# Mutations in a minibinder for homoarginine-6-hydroxylase

The target is homoarginine-6-hydroxylase 2-ODD-C23.2 from Arabidopsis thaliana.

Target sequence: MVIYHRKVVFTYVRAKRFYHFLNIEMVTDFKSLLPVIDISPLLAKCDDFDMAEDAGVVEVVGKLDRACRDVGFFYVIGHGISDDLINKVKEMTHQFFELPYEEKLKIKITPTAGYRGYQRIGVNFTSGKQDMHEAIDCYREFKQGKHGDIGKVLEGPNQWPGNPQEYKDLMEKYIKLCTDLSRNILRGISLALGGSPYEFEGKMLRDPFWVMRIIGYPGVNQENVIGCGAHTDYGLLTLINQDDDKTALQVKNVDGDWIPAIPIPGSFICNIGDMLTILSNGVYQSTLHKVINNSPKYRVCVAFFYETNFEAEVEPLDIFKEKHPRKETSQVAKRVVYGQHLINKVLTTFANLVENS

Starting binder, a helical protein of 114 residues: DERVKRLIERAEELLKEAEELIKNGDLEEAIKAAEWLLLEVKYLIFAARMLMEQGDLEAARRLLQLATELINLAQEIVDLALKLNPDSEEAKRLLEEVKKLIDRLEQLLEEIKN

The site consists largely of loops. Target residues S196 to D207 offer an aromatic ring, Y198, amid acidic and basic side chains, and the binder lays W36, L39, K42, Y43 and F46 of helix 2 along this stretch. Helix 1 forms salt bridges with target K203, R206, D318 and E322, while helix 4 covers target F49.

All structures and binding effects described here are computed, and none is measured. Each design is made from and compared with the reference, the best design so far.

## R10L and A47L

With R10L and A47L, the design ranks slightly worse. Neither original residue has a steady target contact. L10, in helix 1, now rests against target K203, while L47, in helix 2, finds no partner. Binder R6 loses its salt bridge to target E322, which may outweigh the new packing.

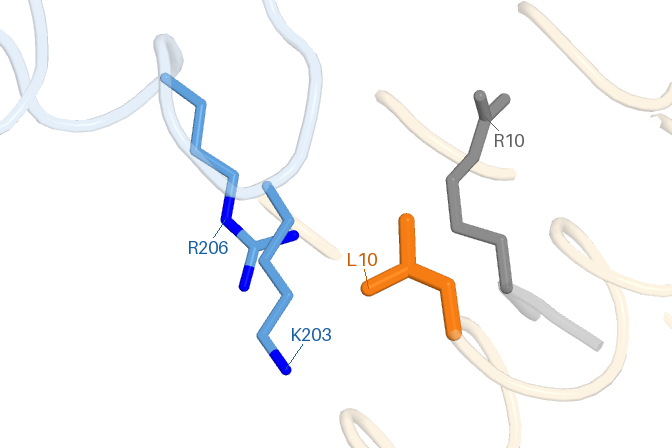
R10L near target K203 and R206, with the old side chain gray, the new one orange and target residues blue. The close-ups each come from a single predicted structure, whose polar contacts are dashed; the text follows the consensus of the predictions, so the two can differ.

## R10L, A30L and A47L

Combining R10L, A30L and A47L slightly reduces predicted binding. Position 30 in helix 2 has no regular partner as either residue. L10 again meets target K203, R6 again loses target E322, and binder Y43 stops packing against target E199.

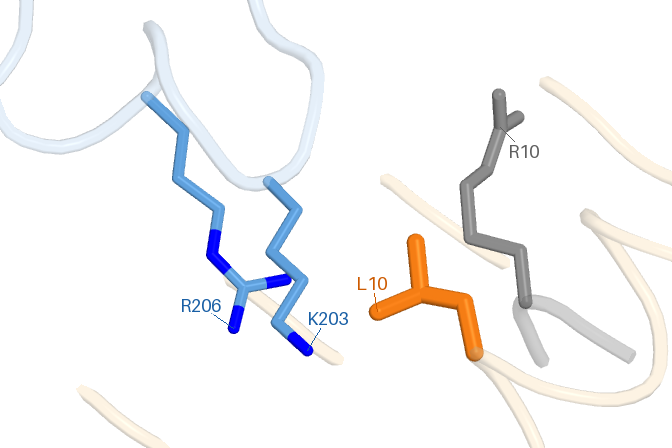
R10L beside target K203 and R206.

## R10F and E40M

R10F with E40M is expected to hurt greatly. Neither R10 nor E40, in helix 2, steadily contacts the target in the reference. The mutant cannot be placed reliably, so contacts do not explain the cost of trading these charges for hydrophobic groups.

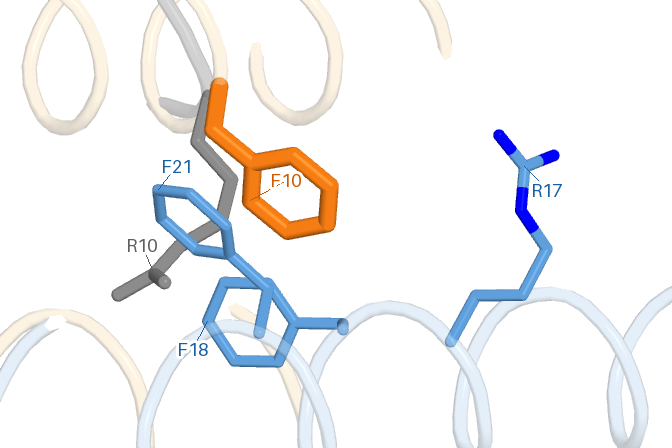
R10F with target R17, F18 and F21, the old binder superposed on the new pose.

## R10L, A33L and A47M

R10L, A33L and A47M leave predicted binding essentially unchanged. None of these positions in helices 1 and 2 holds a lasting contact before or after. Leucine at position 10 therefore does not always reach target K203.

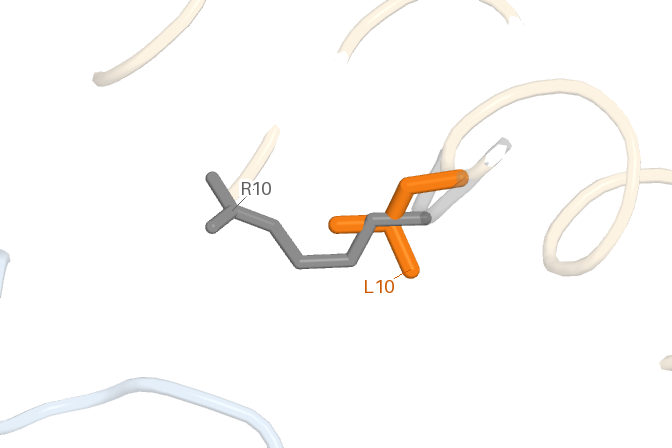
R10L, with no target residue near enough to draw.

## R3Y, K42Y and R104F

The design carrying R3Y, K42Y and R104F ranks far worse. In the reference, R3 pairs with target E322, K42 lies against target Y198 near the like-charged R187, and R104 covers target F49. Aromatic rings may be poor substitutes for these flexible, charged chains, but the new pose is too uncertain to show which mutation matters.

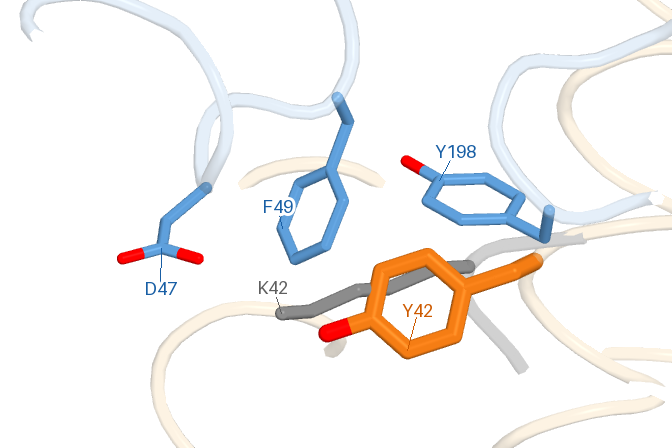
K42Y with target D47, F49 and Y198.

## E35D, I45F and A47Y

E35D, I45F and A47Y greatly improve predicted binding, and this design replaces the starting binder as the reference. All three lie in helix 2, at positions that previously lack steady contacts. Only Y47 gains any: it packs against target S196 and hydrogen bonds to that residue's backbone and to target E199.

Tyrosine offers both a long ring and a hydroxyl, which may suit this polar loop where alanine, leucine and methionine find no hold. It is a plausible source of the gain, although no design isolates it.

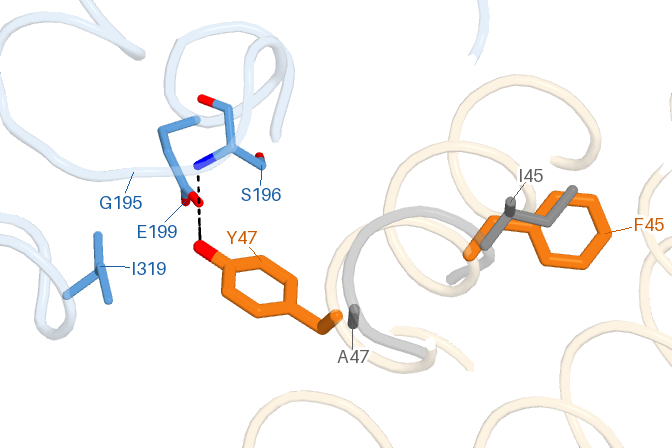
A47Y and I45F with target G195, S196, E199 and I319.

## R10A and F45I

R10A together with the reversion F45I ranks worse. R10 only grazes target Y198, E201 and G202, and alanine gives up even that. I45 meets target F49, which F45 does not in the reference, but binder L101 loses that ring. Among other shifts, binder E17 loses its salt bridge to target R206. The cost cannot be assigned to either mutation alone.

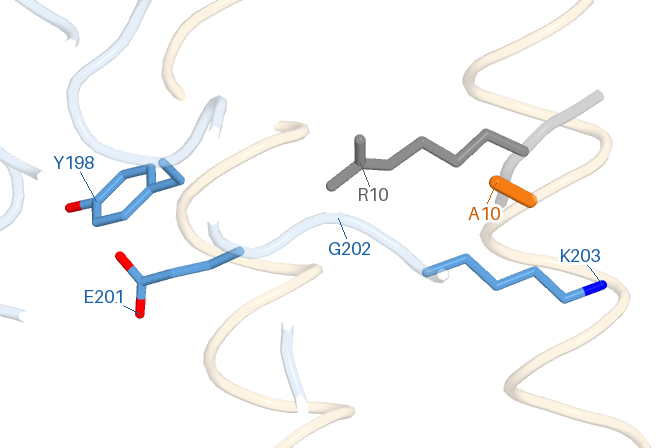
R10A with target Y198, E201, G202 and K203.

## L14M and L39I

L14M and L39I are expected to help slightly, and both enter the reference. In helix 1, M14 settles against target R206, which leucine only brushes. In helix 2, I39 keeps leucine's partners, target Y198 and E201.

Binder R10 now lies against target G202 and hydrogen bonds to the Y198 backbone, though it approaches the positive R206. Binder Y43 loses target S196 and E199. The small gain may reflect this exchange of contacts.

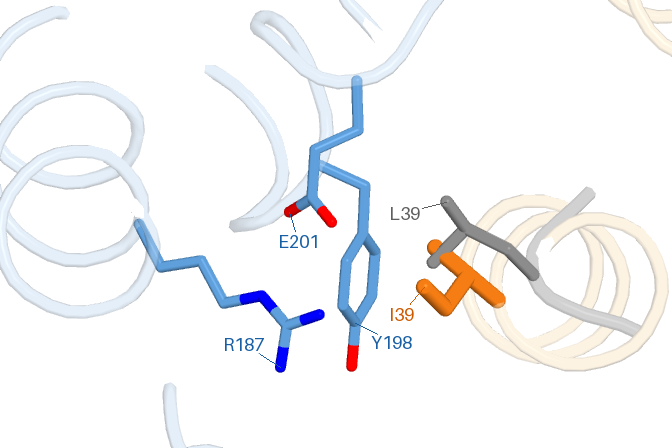
L39I with target R187, Y198 and E201.

## M14L and I22L

With M14L and I22L, both in helix 1, the design ranks about level and is not retained. L14 preserves the packing against target R206, suggesting that methionine is dispensable. Position 22 has no steady contact either way, and binder E28 replaces D26 as the partner of target K143.

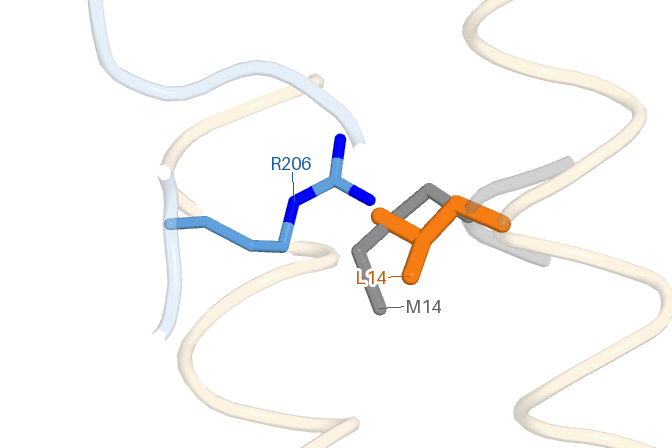
M14L beside target R206.

## M14L, E40D and L101A

Predicted binding is about the same after M14L, E40D and L101A, so the reference stands. Here L14 loses target R206. E40 by now forms a salt bridge with that arginine, and D40 keeps it. In helix 4, A101 scarcely reaches the target F49 ring that leucine covers, but binder K42 and K100 move against it, perhaps compensating with their hydrocarbon stems.

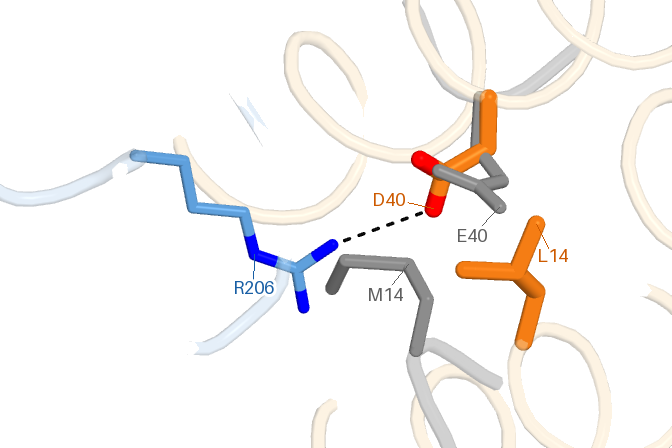
E40D and M14L around target R206.

## E12R, L80A and L101A

E12R, L80A and L101A are expected to make little difference and are not carried forward. Positions 12, in helix 1, and 80, in helix 3, have no steady partner before or after. Shortening L101 again nearly removes its contact with target F49, and binder K42 and K100 again fill in.

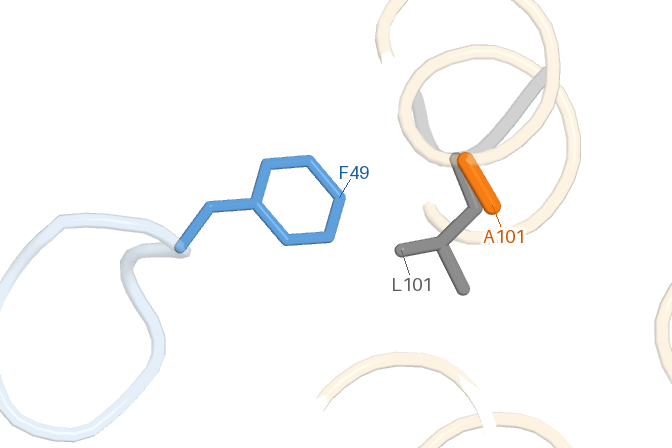
L101A beside target F49.

## E12R, M14L, E19K and L101A

The combination of E12R, M14L, E19K and L101A ranks better and becomes the reference. L14 holds methionine's contact with target R206. As A101 recedes from target F49, binder K42 and K100 take up the ring, with K42 also nearing the positive target R187.

Similar packing appears in designs that rank level, and positions 12 and 19 in helix 1 make no steady contact, so the contacts do not explain the gain. Two charge reversals could improve long-range attraction to the site's acidic residues. E19K is the only new mutation, but it is not tested alone.

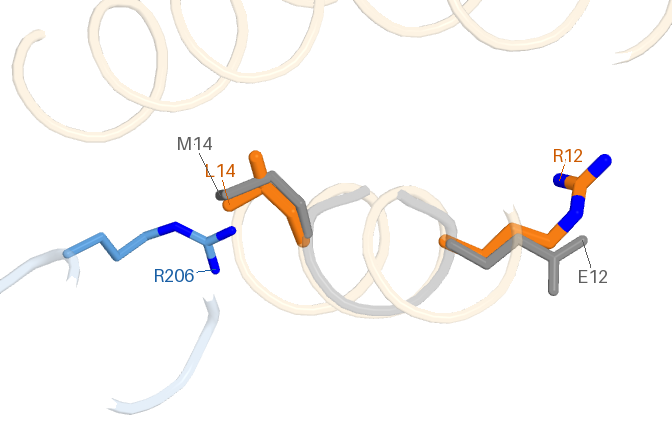
M14L and E12R, shown with target R206.

## E40D

E40D alone reduces predicted binding. Both acids form a salt bridge with target R206, but binder R6 loses its bridges to target D318 and E322, and a few new contacts, including binder F46 with target G195, evidently do not compensate. The shorter aspartate may shift the binder as it reaches for R206. Any such cost seems to depend on context, since E40D is tolerated in the earlier combination with M14L and L101A.

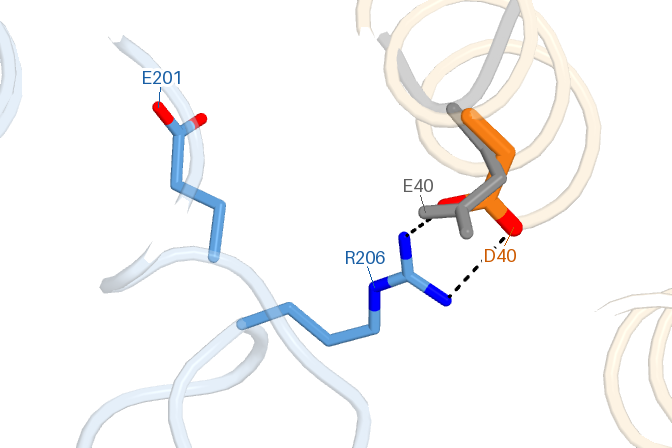
E40D with target E201 and R206.

## D1S, I22L and E40D

The design with D1S, I22L and E40D ranks worse. Positions 1, at the binder's tip, and 22 stay without steady contacts, and D40 retains target R206. Binder R6 loses target E322, and R10 loses its links to target Y198 and G202, although binder E17 gains target K203. The result is consistent with the effect of E40D alone.

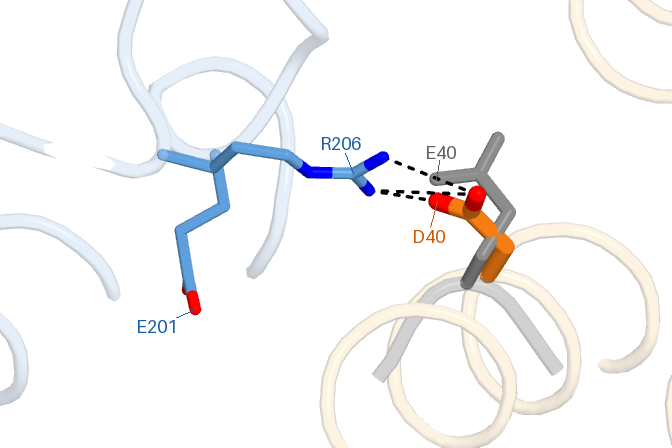
E40D near target E201 and R206.

## The final design

The best design is the one produced by E12R, M14L, E19K and L101A. It ranks far better than the starting binder and has a confidently predicted interface. Its net mutations are E12R, E19K, E35D, L39I, I45F, A47Y and L101A.

Final sequence: DERVKRLIERARELLKEAKELIKNGDLEEAIKAADWLLIEVKYLFFYARMLMEQGDLEAARRLLQLATELINLAQEIVDLALKLNPDSEEAKRLLEEVKKAIDRLEQLLEEIKN

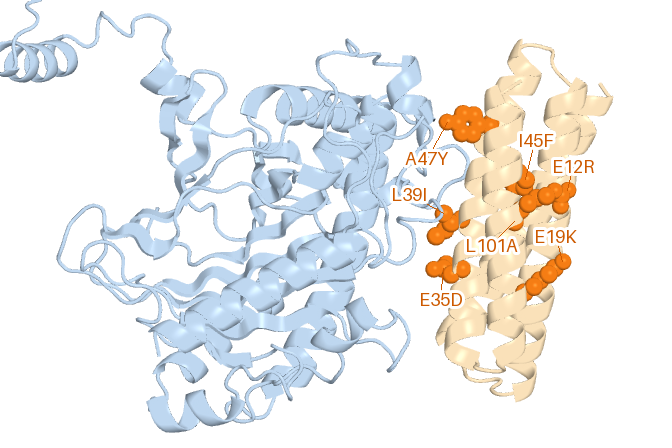
The final complex, with the target pale blue, the binder pale orange and side chains that differ from the start as orange spheres.

## What this target wants from a binder

The predictions favor a largely aromatic helix 2 along the target's central loop: W36 against R206 and D207, an aliphatic residue at 39 and Y43 against Y198, and F46 against S196 and P197. At position 47 they favor tyrosine, which both packs and hydrogen bonds, and which arrives with D35 and F45 in the largest gain.

Around this core, the favored binder pairs glutamate 40 with target R206, R6 with target D318 and E322, and R49 with target D50 and E53, while R10 hydrogen bonds to the loop backbone. Binder K42, F45, K100 and R104 surround target F49, leaving leucine optional at 101. Position 14 accepts leucine or methionine.

The predictions argue against shortening E40 in the final design. More tentatively, because these mutations occur only in combination, they discourage replacing R10 with a nonpolar residue or exchanging R3, K42 and R104 together for aromatics.